The starting design is a 68-residue minibinder that lays two helices against a largely helical site on the flagellar protein FliJ.

Target sequence: MSREQTIRYLQDMAGMREQDLRRSLLAQRQMLNQLREKYALLQGYLDHYRQESAAREGAGIAGGDILRWRGFLQQLNTVLQQQGQLIREQEQRLQHIQEQWQQAKAREQGFSHLLQRLDHDRQLAALKRAQKEMDDWALRAVQMRVGF

Starting design: MSKIQRRMYKILKRLKRQSKQYIREAREMMKSGDEAVRAKGARDLAGSRRDLRYAKIWLRILFDDDDD

Predicted complex (target, then binder):
């Protein structure tokens, strides 16, 4: 396999990996946004519930429902903490995928630049050969004129 | 479903069921001839209705559960 063929193969592999990682990154971002929205809604309703309970207690309305719900609120808080941990884990996963995507993109670009340089060098060599052929032709034409 | 989501669903369904039961009990207390019992029933009714409202909201948002 020629050097150029090897570089094209590596560029293709980096490009395919970049595309796979980009699709994965988009899907994982959508999943993370959905998790964050549900977490924010739960937290908001829990905060509102706590504020209503405090307002009722301050107005002299019975706090017995707060005690009845104490076990439930503990369990809900545990679930929210577990959900928060899942979100943090998903954020770390996204960070790793983004780093891998950036590396694949940079690798593909590096091979692309190398191929452009090889093509440029080939074009320069062909131009120099054509100029030399033109010079040789002109020299022959002059030598034929002088021989007379 | 995740294990966490199933646990949350069970907790919310239990909360909804218990809130409905407490509403029924509070309404019976409000029929009492004893003013202190009626007052306790009124407080319990208000709190239990609030708890039922939140359980329904959380079930709807998280699980698309609109069961009355």
């Amino acid at each position: 396999m020629s050097r150029e063929q090897t570089i094209r193969y590596l560029q293709d592999m980096a490009g395919m990996r970049e595309q796979d990682l980009r699709r994965s990154l988009l899907a994982q971002r959508q999943m993370l946004n959905q998790l964050r929205e549900k977490y924010a809604l739960l937290q908001g309703y829990l905060d509102h519930y706590r504020q209503e309970s405090a307002a009722r207690e301050g107005a002299g309305i019975a706090g017995g429902d707060i005690l009845r719900w104490r076990g439930f609120l503990q369990q809900l808080n545990t679930v929210l903490q577990q959900q928060g941990q899942l979100i943090r884990e998903q954020e770390q996963r996204l960070q790793h995928i983004q780093e891998q995507w950036q590396q694949a993109k940079a690798r593909e670009q590096g091979f692309s630049h190398l191929l452009q340089r090889l093509d440029h060098d080939r074009q320069l060599a062909a131009l120099k050969r054509a100029q030399k052929e033109m010079d040789d032709w002109a020299l022959r034409a002059v030598q034929m004129r002088v021989g007379f | 479903m995740s294990k966490i989501q199933r646990r949350m669903y069970k907790i919310l369904k239990r909360l909804k069921r218990q809130s409905k039961q407490y509403i029924r009990e509070a309404r019976e207390m409000m029929k009492s001839g004893d003013e202190a019992v009626r007052a306790k029933g009124a407080r319990d009714l208000a709190g239990s209705r609030r708890d039922l409202r939140y359980a329904k909201i959380w079930l709807r948002i998280l699980f698309d559960d609109d069961d009355d």

On the binder's first helix, I4, M8, I11 and L15 follow a stretch of the target from L86 back to W69. On the second, W58, I61 and L62 cover a mostly hydrophobic patch around the target's L42 and Y45, while R50, D51 and Y54 meet a more polar area around its Y49 and E52. All structures and binding effects described here come from computation, not experiment. Mutations are always in the binder, and each round is compared with the reference, the best design up to that point.

Round 1. The I11V+S48T mutations are predicted to compromise affinity for the target. In the reference, binder I11 rests on target F72 and Q75, and S48 only grazes target R68. The variant has no reliable placement. Valine's shorter reach may weaken the packing, but the two mutations cannot be separated.

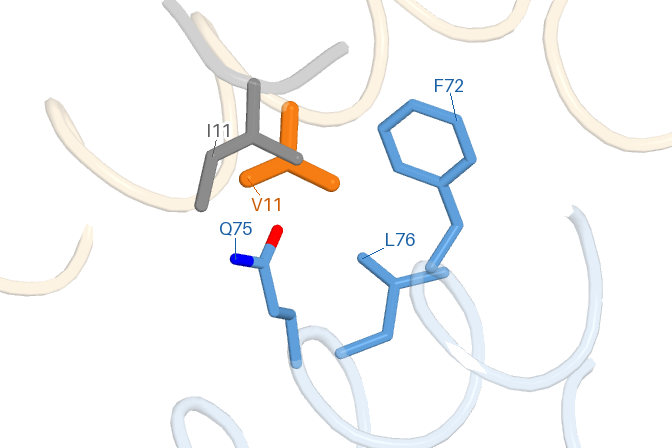
I11V beside target F72, Q75 and L76, with the old side chain in gray, the new one in orange and target residues in blue. These views use one predicted model apiece and draw its polar contacts as dashes; the text counts only contacts that most of the models share.

Round 2. The I61K variant is expected to engage the target less strongly than the reference does. The isoleucine lies against target L41 and Y45, and with lysine the model finds no convincing complex. This hydrophobic surface probably has little to offer a charged amine.

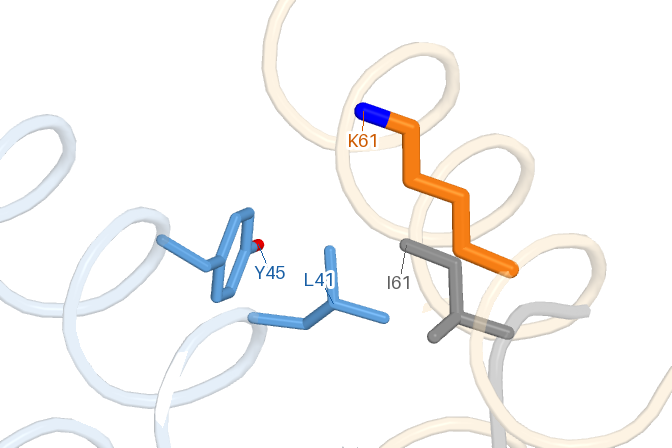
I61K with target L41 and Y45.

Round 3. Note on A46I+L62I: predicted binding stays about the same. Binder position 46 goes from no stable contact to brushing target R56. At 62, isoleucine keeps the packing on target L42 and gives up that on K38, so a similar hydrophobic residue seems acceptable here. The reference is unchanged.

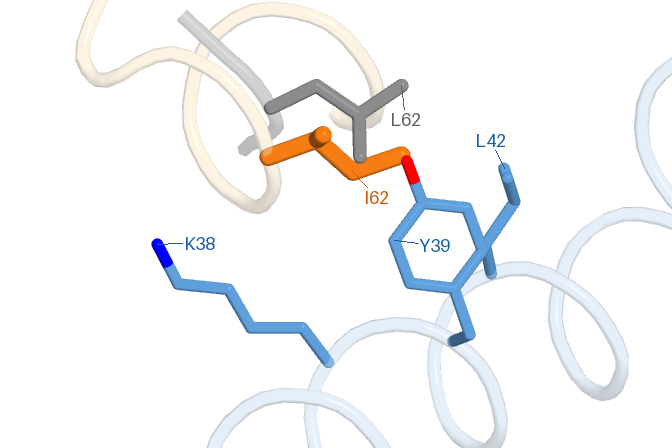
L62I with target K38, Y39 and L42.

Round 4. The R7Q+Y54Q mutations lower predicted affinity. Binder R7 hardly reaches target Q82, whereas Y54 packs against target Y45, Y49 and E52 and hydrogen-bonds to H48 and E52. The variant cannot be placed with confidence. The tyrosine has more to lose and is the likelier cause, though this pair does not prove it.

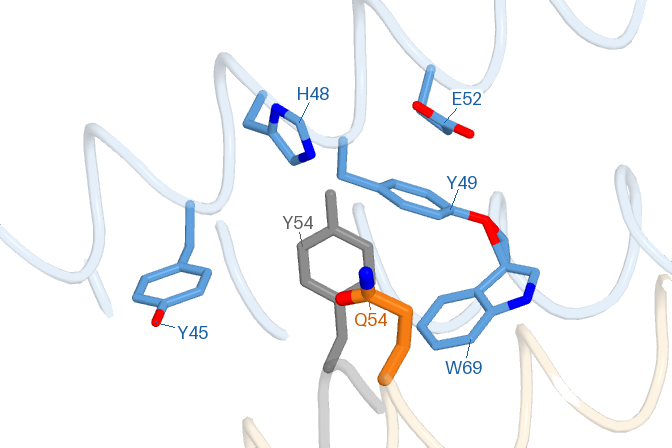
Y54Q among target Y45, H48, Y49, E52 and W69.

Round 5. The R53M variant is modelled to engage the target about as strongly as the reference. The arginine only skims target E52, and methionine makes no lasting contact, as suits a peripheral position. Nearby, binder D51 gains a salt bridge to target R56 and binder R50 stops packing on target Y49. The mutation is not kept.

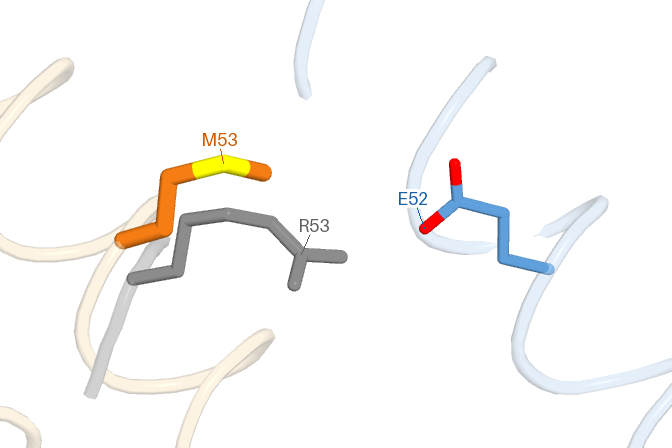
R53M next to target E52.

Round 6. Note on D51N+D66T: predicted binding goes up sharply. Binder D51 hydrogen-bonds to target Y49 and W69 and forms a salt bridge with R68, but also sits near the like charge of target D65. Asparagine gives up the salt bridge and the W69 hydrogen bond, keeps the bond to Y49, and packs on both rings. Binder D44 also gains a hydrogen bond to the backbone of target G64.

Relief of the repulsion plausibly outweighs the losses. Binder position 66, in a loop, has no steady contact before or after, but neither mutation is tested alone, so the credit stays with the pair. This variant becomes the reference.

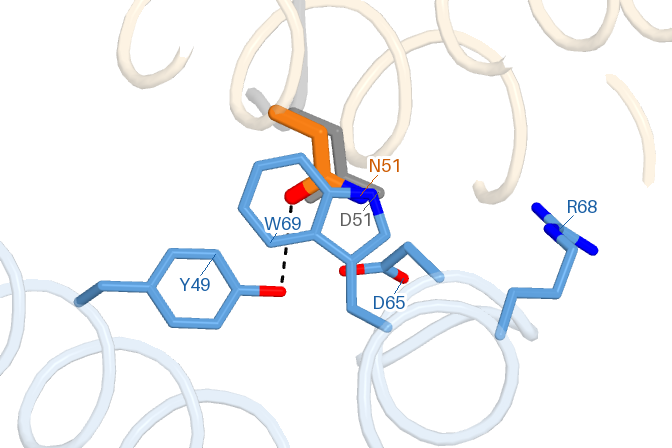
D51N with target Y49, D65, R68 and W69.

Round 7. The N51Q+I61K mutations are predicted to compromise affinity severely, and no dependable pose emerges. They lengthen the amide that fits against target Y49 and W69, and put a charge where isoleucine packs on target K38, L41 and Y45. The lysine is unfavorable by itself in round 2, so it probably contributes.

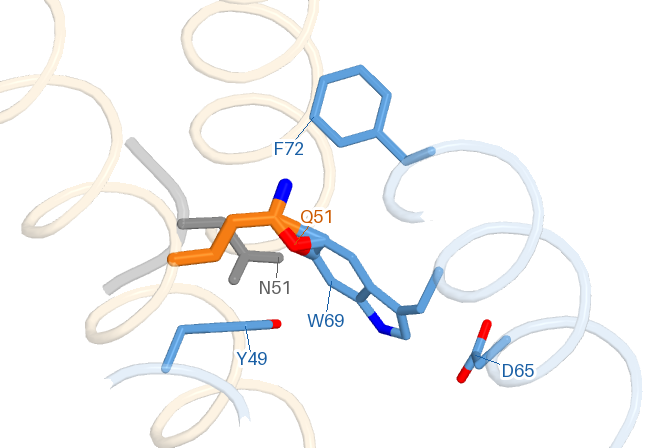
N51Q with target Y49, D65, W69 and F72.

Round 8. The D44N+G47N variant is expected to engage the target far less strongly than the reference. Binder position 44 loses its hydrogen bond to the target's G64 backbone and merely grazes target D65. The asparagine at 47 brushes target R56, I61, A62 and G63, and binder R50 loses a salt bridge that it makes with target D65 in the reference. A side chain in place of glycine may crowd this region, or the lost backbone bond may matter more.

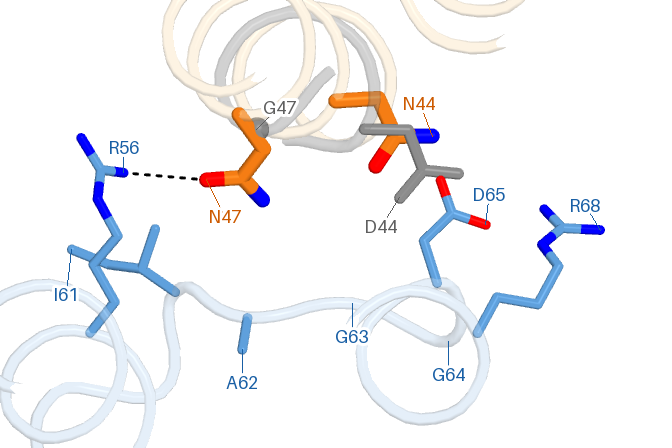
D44N+G47N near target R56, the I61 to D65 stretch and R68.

Round 9. Note on Y54D: predicted binding goes down steeply, leaving no trustworthy pose. In the reference the tyrosine packs among target Y45, Y49 and W69 and hydrogen-bonds to H48 and E52. Aspartate probably cannot fill that space, and it would bring a negative charge toward E52.

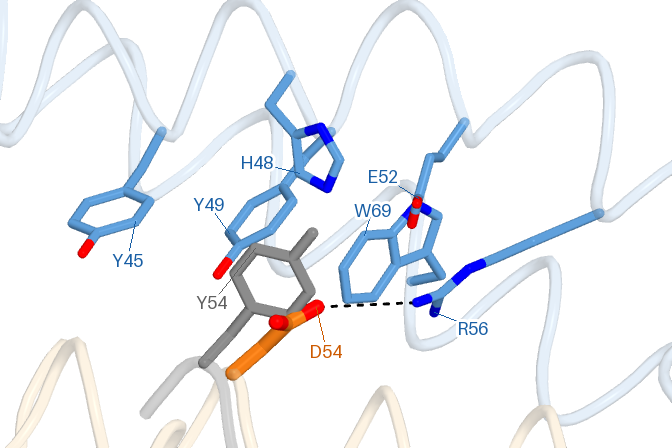
Y54D with target Y45, H48, Y49, E52 and W69.

Round 10. The N51Q mutation reduces predicted affinity. Glutamine keeps the hydrogen bond to target Y49 and the packing on Y49 and W69, so its own contacts do not explain the drop. Elsewhere, binder D44 loses its bond to target G64 and binder W58 leaves target W69, while binder Y22 and Y54 gain packing on target W69 and H48, respectively. The extra methylene may nudge the surrounding fit.

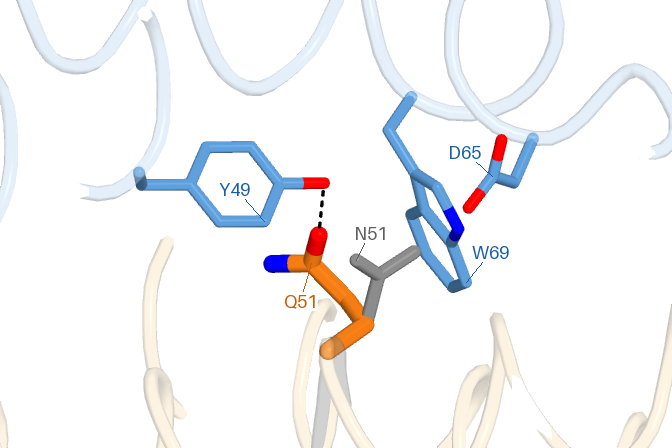
N51Q with target Y49, D65 and W69.

Round 11. The M8L+R50K variant is modelled to engage the target much less strongly than the reference, with no settled binding position. Binder M8 had reached target L42, L76, V79 and L80, while R50 had formed salt bridges with target E52 and D65 and a hydrogen bond with S53. Both swaps look conservative, but leucine is branched and less flexible than methionine, and lysine lacks arginine's broad hydrogen-bonding head. Either could be responsible.

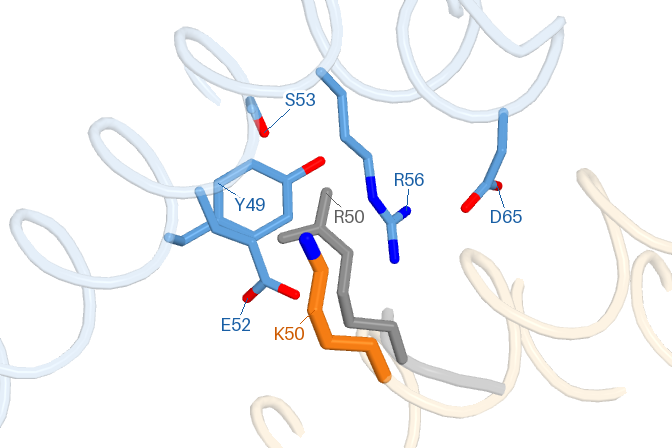
R50K with target Y49, E52, S53, R56 and D65.

Round 12. Note on D44I+Y54R: predicted binding falls a long way, and the complex is no longer well defined. Isoleucine's side chain cannot reproduce the hydrogen bond from binder D44 to target G64. Arginine might in principle pair with target E52, but it is probably a poor substitute for a ring among the target's aromatics.

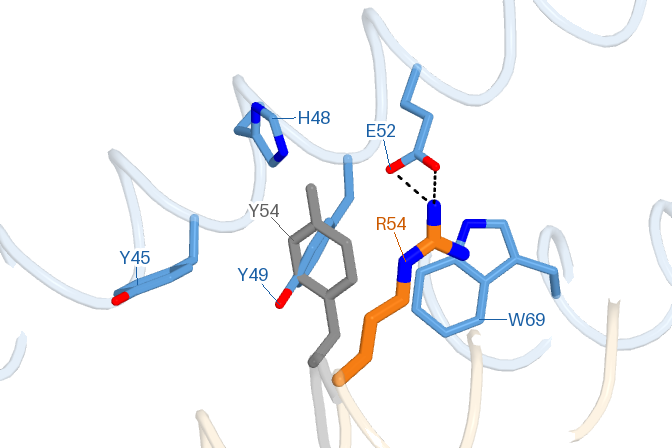
Y54R with target Y45, H48, Y49, E52 and W69.

Round 13. The L15W+W58K mutations are predicted to cost a great deal of affinity, and the variant has no credible pose. Binder W58 spans target L42, Y45, L46, W69, F72 and L76, a greasy surface that should suit lysine badly. Tryptophan at 15 may also be too bulky where leucine meets target W69 and F72.

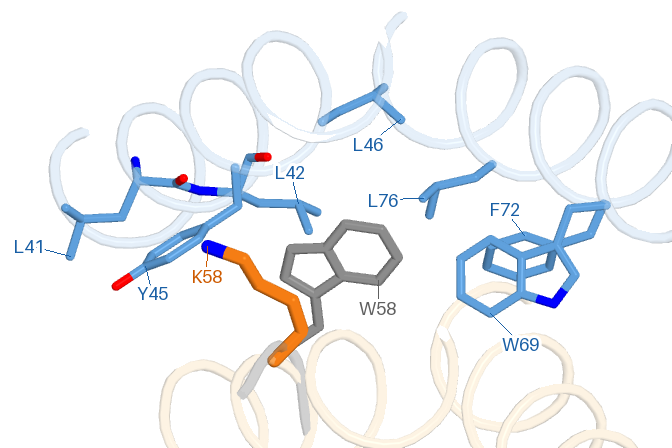
W58K, with the variant laid onto the earlier design's pose, among target L42, Y45, L46, W69, F72 and L76.

Round 14. The Y54L+I57A variant is expected to engage the target far more weakly than the reference, and its placement is uncertain. Binder Y54 and I57 both lean on target Y45. Shrinking them together probably uncovers that ring, and leucine cannot make tyrosine's hydrogen bonds.

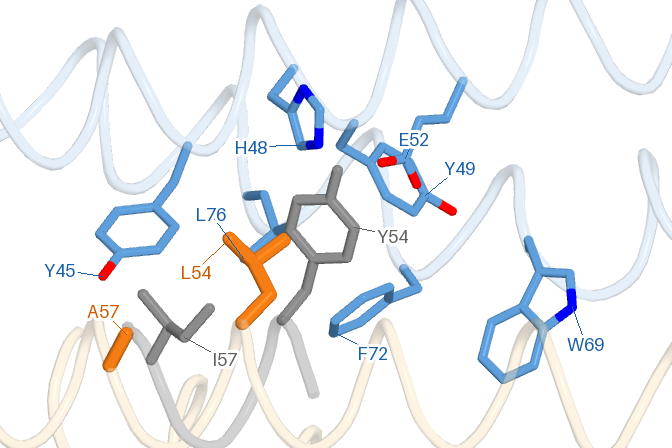
Y54L+I57A with target Y45, H48, Y49, E52 and W69.

Round 15. Note on L15Y+Y54F: predicted binding drops heavily, with no reliable complex to inspect. One mutation puts a larger, more polar residue against target W69 and F72. The other removes the hydroxyl that faces target H48 and E52. This round cannot apportion the loss.

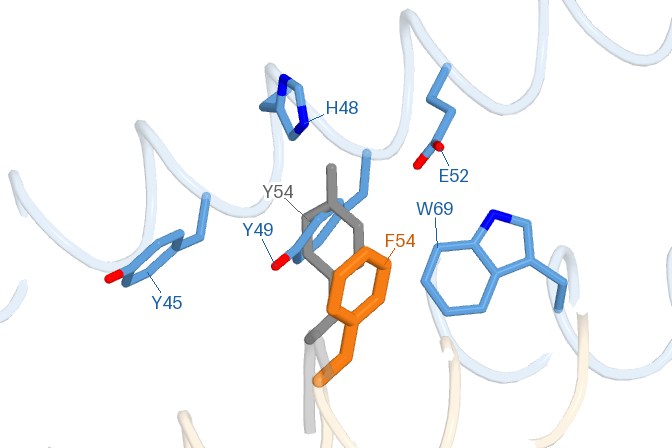
Y54F with target Y45, H48, Y49, E52 and W69.

Round 16. The Y54F mutation alone greatly compromises predicted affinity, and the model again cannot settle on a pose. Phenylalanine retains the ring and lacks only the hydroxyl, which suggests that the hydrogen bonds to target H48 and E52 are central. This mutation could account for round 15 by itself, leaving the effect of L15Y unknown.

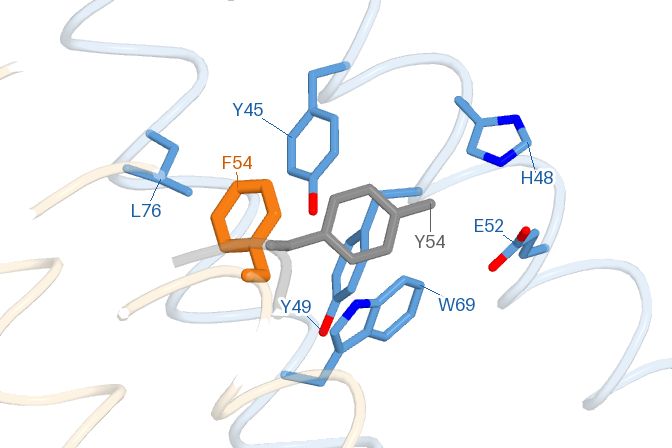
Y54F with target Y45, H48, Y49, E52, W69 and L76.

Round 17. The S48T+R50Q variant is modelled to engage the target less strongly than the reference. Binder position 48 just brushes target D65 either way. Glutamine at 50 still packs on target Y49, hydrogen-bonds to E52 and R56, and avoids arginine's repulsion with R56. However, it forfeits the salt bridges to E52 and D65 and the bond to S53. That trade is the likelier cause, although S48T is not ruled out.

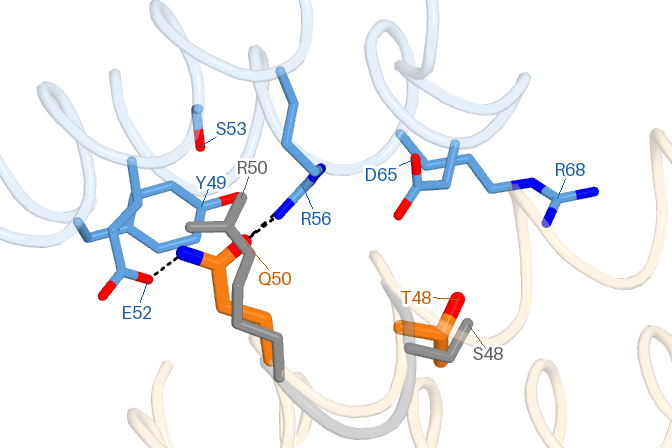
S48T+R50Q with target Y49, E52, S53, R56, D65 and R68.

Round 18. Note on S19N: predicted binding rises markedly. Serine lightly touches target W69 and asparagine lightly touches F72, so the direct contacts do not explain the gain. The pose shifts, however. Binder I4 trades target Q83 for Q85, and binder M8 moves from target L42 and L76 to Q82 and Q83. The benefit may come from this reseating of the first helix. S19N is carried into the reference.

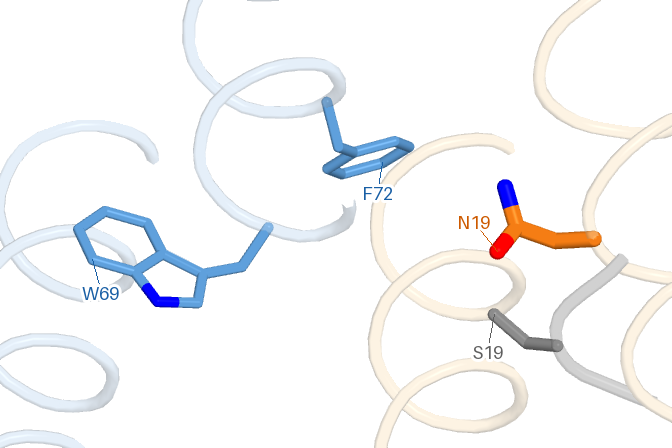
S19N near target W69 and F72.

Round 19. The Y54W+I57Y mutations are predicted to weaken affinity drastically, and no convincing arrangement is found. Binder Y54 now packs on target Y45, Y49 and F72, still hydrogen-bonding to H48 and E52, with binder I57 beside it on Y45. Larger rings may crowd this spot, and tryptophan lacks the hydroxyl. The reference stands.

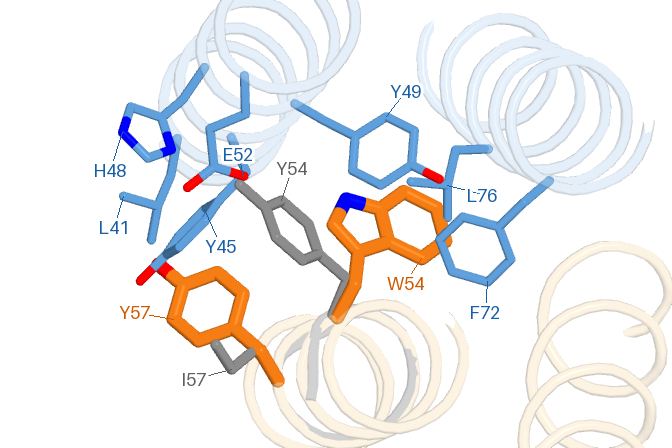
Y54W+I57Y, with the variant laid onto the earlier design's pose, beside target Y45, H48, Y49, E52 and F72.

The best design overall is the one from round 18, carrying S19N+D51N+D66T. Its interface is confidently modelled, and it is predicted to bind far better than the starting design.

Final design: MSKIQRRMYKILKRLKRQNKQYIREAREMMKSGDEAVRAKGARDLAGSRRNLRYAKIWLRILFDDTDD

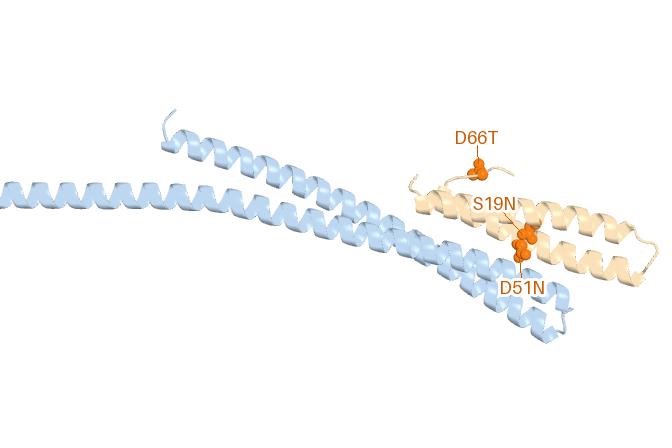
The whole final complex, with the target in pale blue, the binder in pale orange and side chains that differ from the start as orange spheres.

Against this target, the predictions favor a tyrosine at binder position 54, with its ring among target Y45, Y49 and F72 and its hydroxyl available to H48 and E52. Every variant that replaces it fares worse, even with phenylalanine as the only change. Beside it, they favor a short neutral amide at 51, where asparagine beats glutamine and, together with D66T, the original aspartate. Arginine at 50, paired with target E52, also appears preferable, though it is only ever changed alongside another residue.

The rest of the modelled interface rests largely on hydrophobic side chains. Binder W58, I57, I61 and L62 cover the patch around target L42 and Y45, and I4, M8, I11, L12 and L15 run along the target from L86 to F72. Asparagine is favored at 19, apparently through its effect on the pose, while positions 46, 53 and 62 tolerate the substitutions tried. The predictions argue against a lysine at 61 and, on evidence from paired mutations only, against a charge at 58, an acid facing target D65 from position 51, and altering D44 and G47 together.